# Recognizing a helix and its flanking loops on an Acinetobacter isomerase

A phenylalanine stands near the end of a surface helix in 5-carboxymethyl-2-hydroxymuconate isomerase from Acinetobacter. It shares the helix with a leucine, an aspartate and several glutamines, making a site that is part hydrophobic and part polar. An 87-residue minibinder lays its β-strands against this helix and the loops at either end.

Target sequence: MPQMIVEYSDNIRNLQKQQLLLDLNQALFATGLVDYPKNIKSRIRENHDFLIGFGEDAQAYIHVHIYILTGRNAAEKKQIADALSDALTAFKAYQAKDVEIQLCVELTEMPLQDYRKVSIRF

Starting binder sequence: MDRFYDDFRDLIERIGRRAEREGLSRERSRAAVYINPRYRDDYRYDLFYVYRDGYLDFYLTRYNIRLDRIFDYYEFRYRDGRLRRVN

A model of the two together, with the target as the first chain:
Amino acid sequence: MPQMIVEYSDNIRNLQKQQLLLDLNQALFATGLVDYPKNIKSRIRENHDFLIGFGEDAQAYIHVHIYILTGRNAAEKKQIADALSDALTAFKAYQAKDVEIQLCVELTEMPLQDYRKVSIRF
Amino acid sequence: MDRFYDDFRDLIERIGRRAEREGLSRERSRAAVYINPRYRDDYRYDLFYVYRDGYLDFYLTRYNIRLDRIFDYYEFRYRDGRLRRVN
Repeated sequence: MPQMIVEYSDNIRNLQKQQLLLDLNQALFATGLVDYPKNIKSRIRENHDFLIGFGEDAQAYIHVHIYILTGRNAAEKKQIADALSDALTAFKAYQAKDVEIQLCVELTEMPLQDYRKVSIRF
Repeated sequence: MDRFYDDFRDLIERIGRRAEREGLSRERSRAAVYINPRYRDDYRYDLFYVYRDGYLDFYLTRYNIRLDRIFDYYEFRYRDGRLRRVN
């Protein structure tokens, strides 16, 4: 762990997915709160079936959900959320015309006893 | 051998020597992220390093902006003037 799940509405065009994931993973690692880069597992999905509000025109989102294990204090969690929000806000490698884009970061803690990770080699 | 790897090996060795000289034996450090025009390509080079258990660990990524693809990832470990590739 950590895990990142990124979702965005498909009215954002030509989003550079690898660049965004790389930027977010690096922002998280730069906090010093993650031991190894390879522990960060991130994925991104384009949402084709989405609704914002009651169907208001010219709305879009990019949503980042970060999952971390418990054990960090409030200041550390704020540092992670802020680093990801700053990286998401700075990321401009996409095309969106005449839309408001809501840039969201959500942090969830997971208890260690509910998490399983096994590494295998093939 | 890849010229990218050789050129960044020299940079990493300079960072390692400076860290030992200046006492950067603190727990964590971070390198800046740059588009490196020296190679005259669309690559972005990201270098991070952290002090851990008497070693400096380095993480180097080469990302192609135009292709939106990570081309290379290297891990190095540095101590006492010796640089070793981990992967």

Nothing here has been assayed; all structures and effects on binding are a model's predictions. Each candidate is made from the template, the best design so far, and compared with it. Substitutions carry forward only when a candidate becomes the new template.

## The polar side of the target helix

R44->A + D46->S + Y63->W + Y73->H seems to diminish predicted affinity sharply. In the template, the binder's third strand presents R44, which forms a salt bridge with target D23, and D46, which joins R44 in hydrogen bonding to target Q26. Binder Y63 rests against target Q19 and L22, while binder Y73 only grazes target P37. The variant has no reliable placement. Lost polar contacts are a plausible cause, but the four substitutions cannot be judged separately.

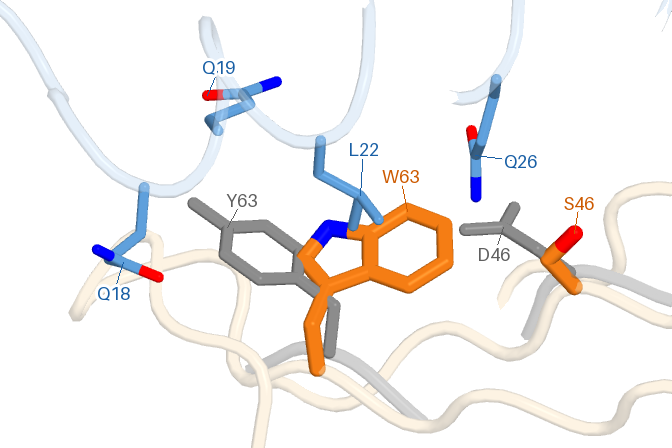
Y63->W and D46->S are overlaid on the template's pose beside target Q18, Q19, L22 and Q26, with old side chains gray, new ones orange and target residues blue. Each close-up shows one of several predicted models, with close polar atoms joined by dashes; the text goes by what most predictions agree on, which may be fewer bonds.

The R44->V variant is expected to show weaker binding than the template. Valine suits a β-strand, but it is short and uncharged, unable to reproduce arginine's bonds to target D23 and Q26. The binder's position becomes uncertain, which suggests that these bonds help to locate it.

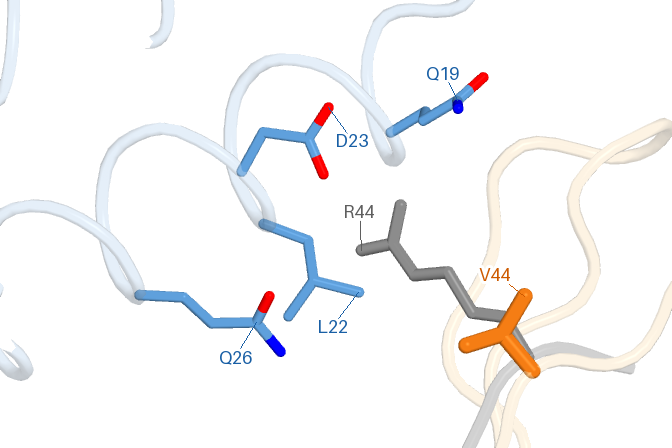
R44->V is set on the template's pose near target Q19, L22, D23 and Q26.

Once D46->F + R52->Y + Y63->F + Y73->A is introduced, the design becomes a much weaker binder in the model. Phenylalanine cannot keep the hydrogen bond from binder D46 to target Q26. Also replaced is binder R52, which bonds to the backbone of target D35 and lies against Y36. No credible complex remains to show which change matters most.

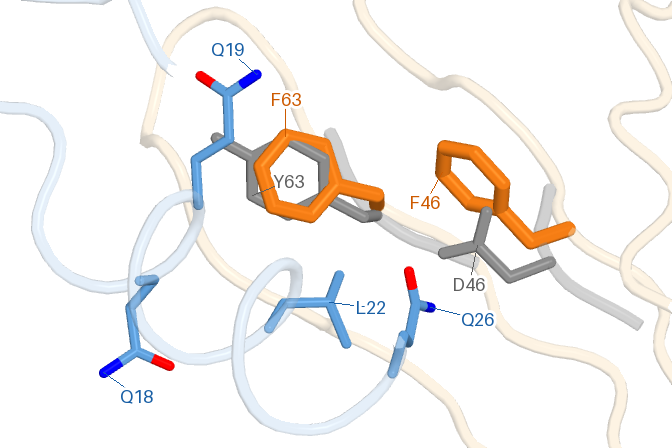
Y63->F and D46->F are laid onto the template's pose with target Q18, Q19, L22 and Q26.

R44->H seems to reduce computed affinity greatly. Histidine can form hydrogen bonds, yet it is shorter than arginine and mostly uncharged at neutral pH. No dependable complex emerges, so polarity alone appears to be a poor replacement for the salt bridge to target D23.

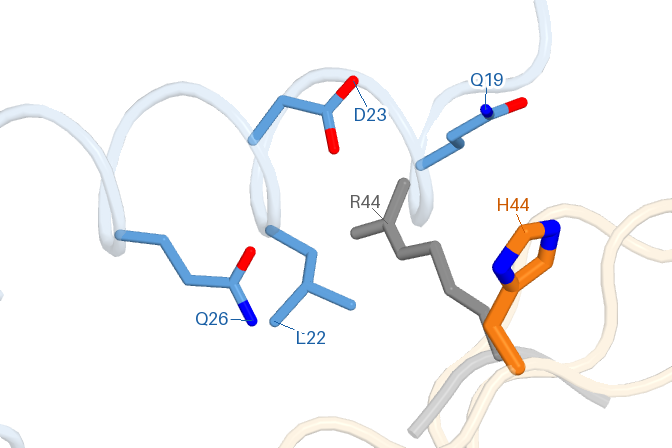
R44->H is superimposed on the template beside target Q19, L22, D23 and Q26.

The R44->L variant is predicted to bind far more weakly than the template. Leucine mimics the hydrocarbon stem of arginine without the charged tip that meets target D23 and Q26, and the binding geometry is again unresolved. Together, the single substitutions at binder position 44 point to a need for reach and positive charge.

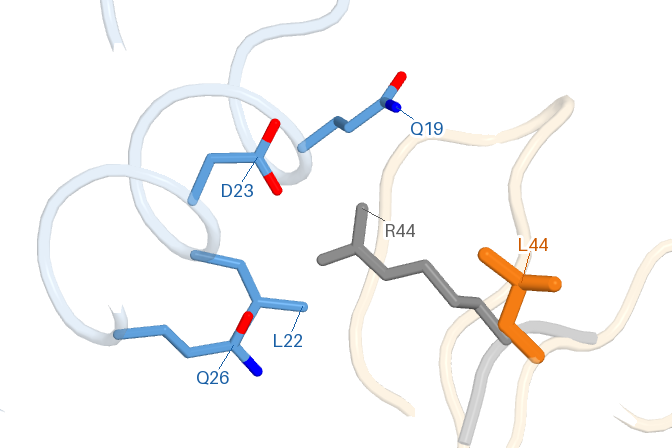
R44->L appears in the template's pose with target Q19, L22, D23 and Q26.

With D46->L in place, the design becomes a weaker binder by prediction. Binder D46 both touches target Q26 and hydrogen bonds to it. Leucine has a similar branched outline but cannot bond to an amide, and the model loses its certainty about the complex. Shape alone is probably insufficient here.

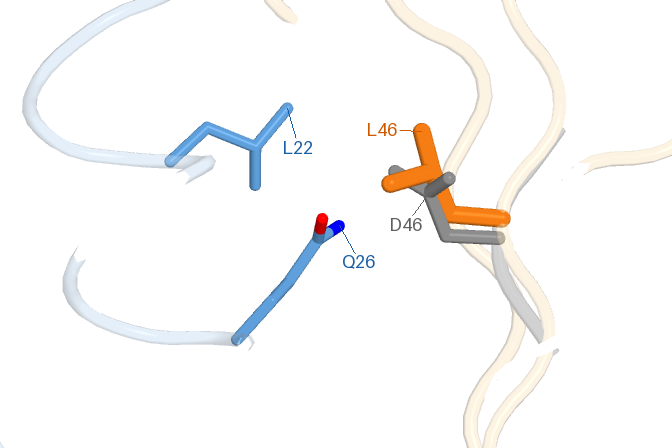
D46->L is shown with target L22 and Q26.

## Around target F29 and the adjoining loop

Y59->P seems to cut modelled affinity severely. Binder Y59, on the fourth strand, lies against the rings of target F29 and P37. Proline removes that broad surface and also lacks the backbone NH used in strand pairing. Either effect could explain why the variant finds no settled position.

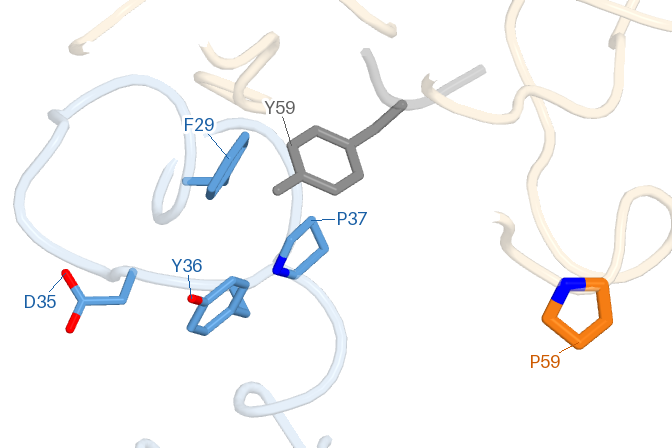
Y59->P is overlaid on the template's pose among target F29, D35, Y36 and P37.

The V33->I + D46->E + Y63->F + R84->Y variant is expected to show much weaker binding than the template. Binder V33 and R84 have no lasting contact with the target, and the two interface substitutions are conservative, yet the complex becomes uncertain. Glutamate's extra methylene might misplace the carboxylate that meets target Q26, although this candidate does not isolate that effect.

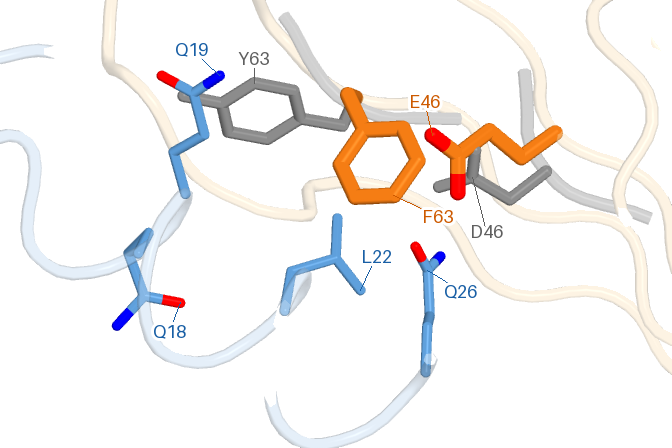
Y63->F and D46->E are set on the template's pose beside target Q18, Q19, L22 and Q26.

Once R44->M + F48->R + R52->M + Y73->H is introduced, predicted binding becomes far weaker. The methionines give up arginine's polar bonds to target D23, Q26 and D35. Meanwhile a charge replaces binder F48, whose ring covers target Q26, F29 and A30. Any of these changes may contribute to the lack of a convincing placement.

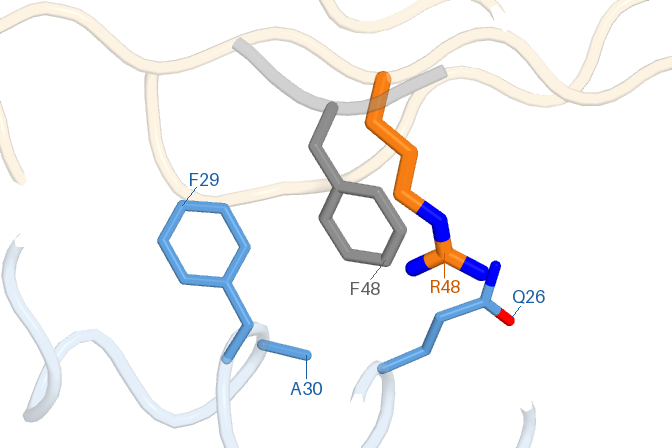
F48->R is superimposed on the template near target Q26, F29 and A30.

V50->K seems to enhance predicted affinity greatly. Valine at this position on the binder's third strand makes no consistent contact. Lysine extends against target F29 and D35 and hydrogen bonds to the backbone of target G32. Its hydrocarbon stem suits an aromatic neighbour, and its amino group suits the carbonyls often exposed where a helix ends, a pairing that probably explains the gain. This candidate becomes the template.

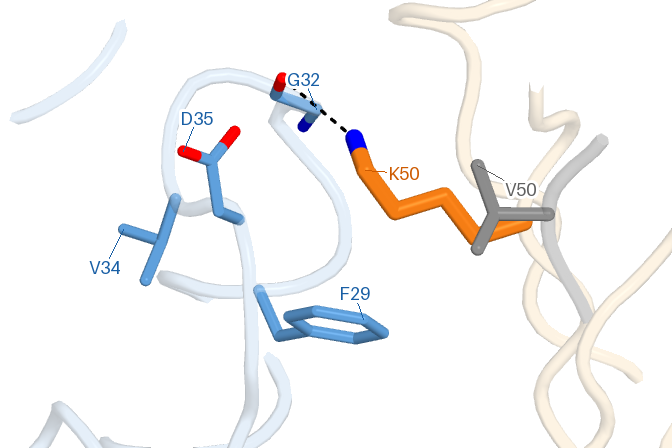
V50->K is shown with target F29, G32, V34 and D35.

The R30->S + R44->M + F48->Q + R52->L variant is computed to bind much more weakly than the new template. It removes two salt bridges, from binder R30 in a loop to target E76 and from binder R44 to target D23. It also forfeits the hydrogen bond from binder R52 to target D35 and puts an amide where a ring meets target F29. The resulting complex is ill defined, and the loss cannot be apportioned.

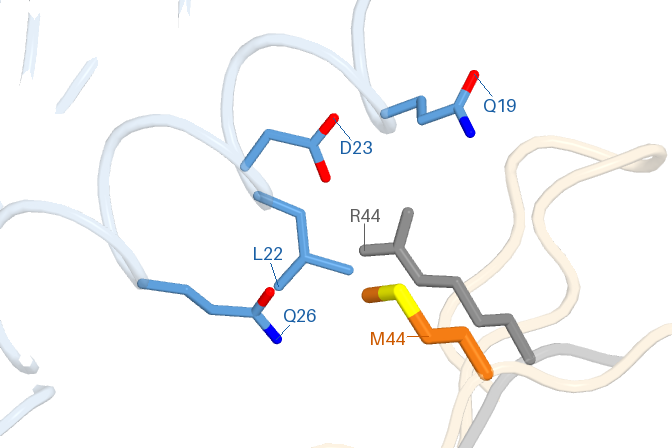
R44->M appears on the template's pose with target Q19, L22, D23 and Q26.

## Target L22 and the length of the helix

Once R18->E + R26->A + F48->L + Y63->F is introduced, the design becomes a tighter binder in the model. Binder positions 18, in the helix, and 26, in a loop, have no persistent target contact before or after. Binder L48 still meets target Q26 and F29 but gives up A30, and binder F63 keeps tyrosine's contacts with target Q18, Q19 and L22. Binder T61 loses its close fit against target L22. These contacts do not explain the improvement, and no single substitution can claim it. All four pass into the template.

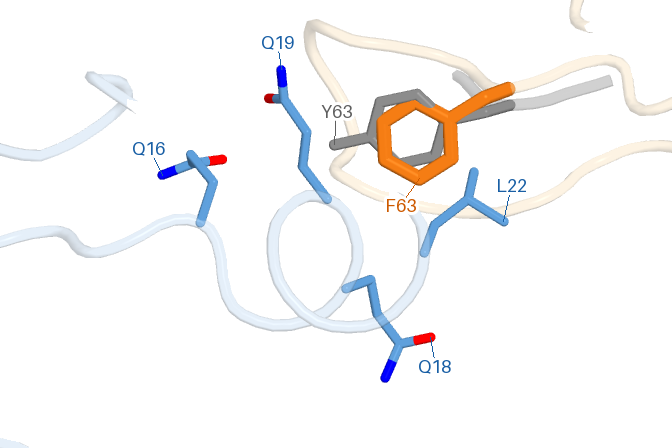
Y63->F is shown beside target Q16, Q18, Q19 and L22.

I70->V seems to leave predicted affinity about intact. Binder I70, on the fifth strand, rests against target L22, whereas valine, one carbon smaller, only brushes it. Close packing at this spot apparently contributes little. With no clear gain, the template keeps isoleucine.

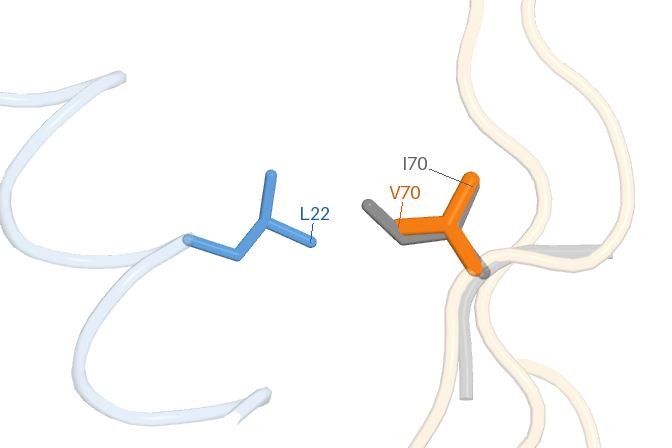
I70->V is shown next to target L22.

The R30->H + Y59->V + F63->W + D68->Y variant is expected to show far weaker binding than the template. Binder D68 touches target Q16 and Q18 and hydrogen bonds to the backbone of target K17, Q18 and Q19. A carboxylate suits the free NH groups at the start of a helix, and tyrosine is unlikely to cap them as well. However, the candidate also removes the ring at binder position 59, enlarges that at 63 and alters a glancing contact between binder R30 and target G32. Its uncertain placement has several possible causes.

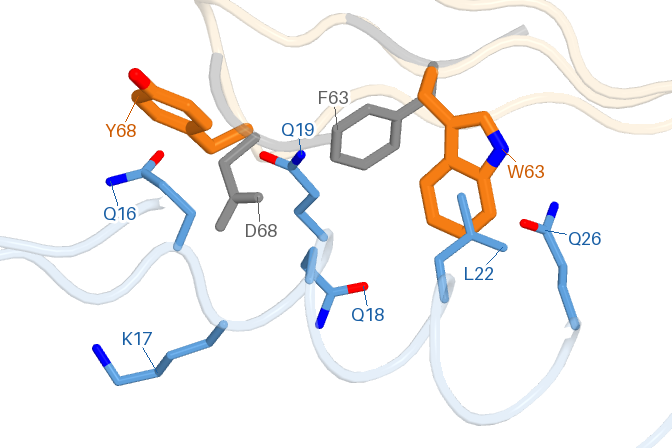
D68->Y and F63->W are laid onto the template's pose with target Q16, K17, Q18, Q19, L22 and Q26.

With Y59->S introduced, modelled binding becomes much weaker. Serine is too small to span target F29 and P37, and no trustworthy complex results. Unlike proline, it retains an ordinary backbone, so the loss of the large aromatic side chain is the simplest explanation common to both.

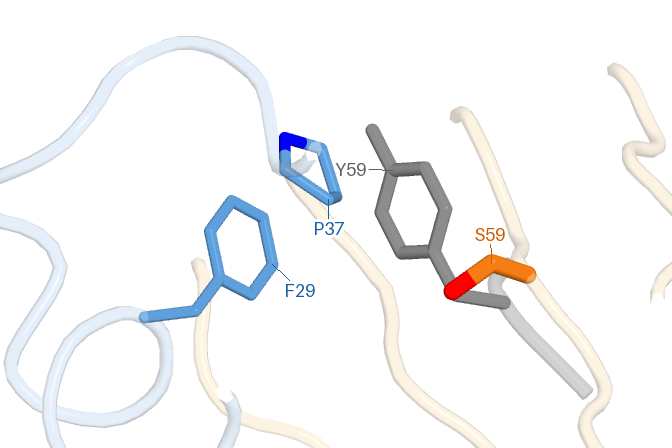
Y59->S is overlaid on the template's pose beside target F29 and P37.

F63->D seems to diminish computed affinity steeply. Binder F63, on the fourth strand, covers target L22 and the neighbouring Q18 and Q19. Aspartate offers less surface and would bring a charge against the leucine, where shedding water is costly. This mismatch may be why the model cannot position the variant with assurance.

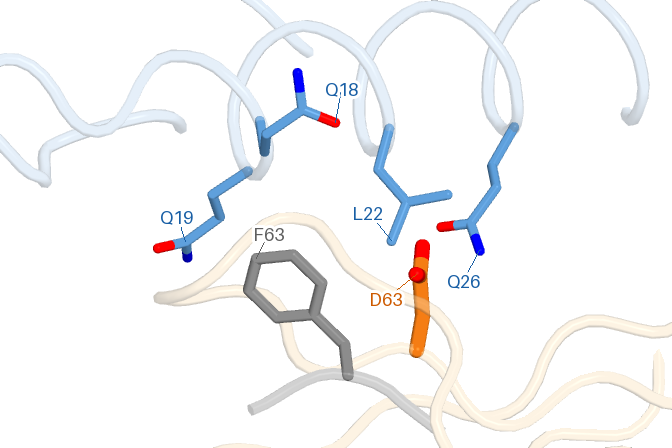
F63->D is set on the template's pose near target Q18, Q19, L22 and Q26.

The I12->E + D46->S + K50->Q + T61->L variant is predicted to bind far more weakly than the template. Binder S46 keeps a hydrogen bond to target Q26 but loses the packing against it. Binder Q50 still touches target F29, but no longer leans on D35, and bonds to the backbone of target V34 and D35 instead of G32. Binder position 61 merely skims target L22 and Q26 in both designs. Binder position 12 has no stable target contact, though a charge there might disturb the packing of the binder's own helix. The separate costs are unknown.

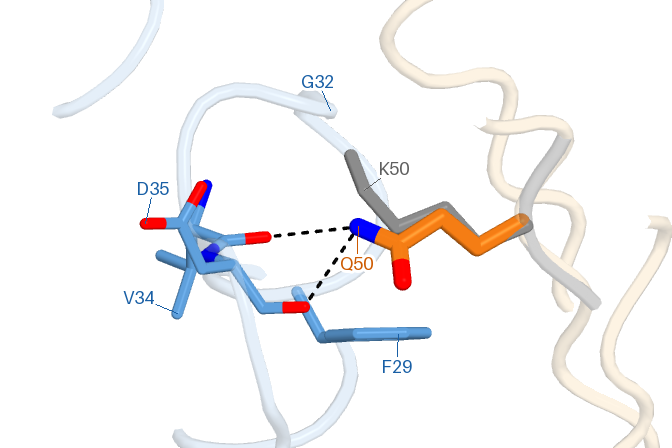
K50->Q is shown with target F29, G32, V34 and D35.

## The interface as a whole

The best design carries R18->E + R26->A + F48->L + V50->K + Y63->F. It is predicted to bind far better than the starting design, and its interface is modelled with confidence.

Final binder sequence: MDRFYDDFRDLIERIGREAEREGLSAERSRAAVYINPRYRDDYRYDLLYKYRDGYLDFYLTRFNIRLDRIFDYYEFRYRDGRLRRVN

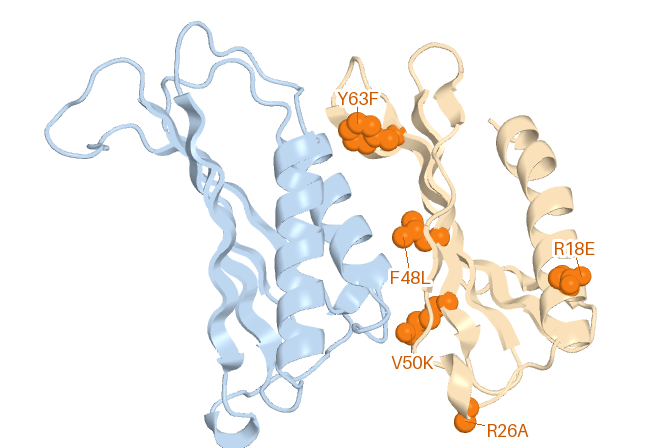
The final complex has the target in pale blue and the binder in pale orange, with side chains that differ from the start as orange spheres.

The predictions favor a sheet that covers the target's two hydrophobic landmarks. Target F29 is met by binder A32, L48, the stem of K50 and Y59, with a large aromatic side chain preferred at 59 and either leucine or phenylalanine accommodated at 48. Target L22 is met by an aromatic ring at binder position 63 and, more tolerantly, by isoleucine or valine at 70.

Around this core, they favor polar groups of suitable reach: binder R44 for target D23, binder D46 for target Q26, and binder K50 for the backbone of target G32. Binder D68 at the start of the target helix and binder R52 at target D35 add backbone hydrogen bonds, though neither is tested alone. The changes to avoid, by these predictions, are a shorter, neutral side chain at binder position 44, a nonpolar one at 46, proline or a small residue at 59, and a negative charge at 63.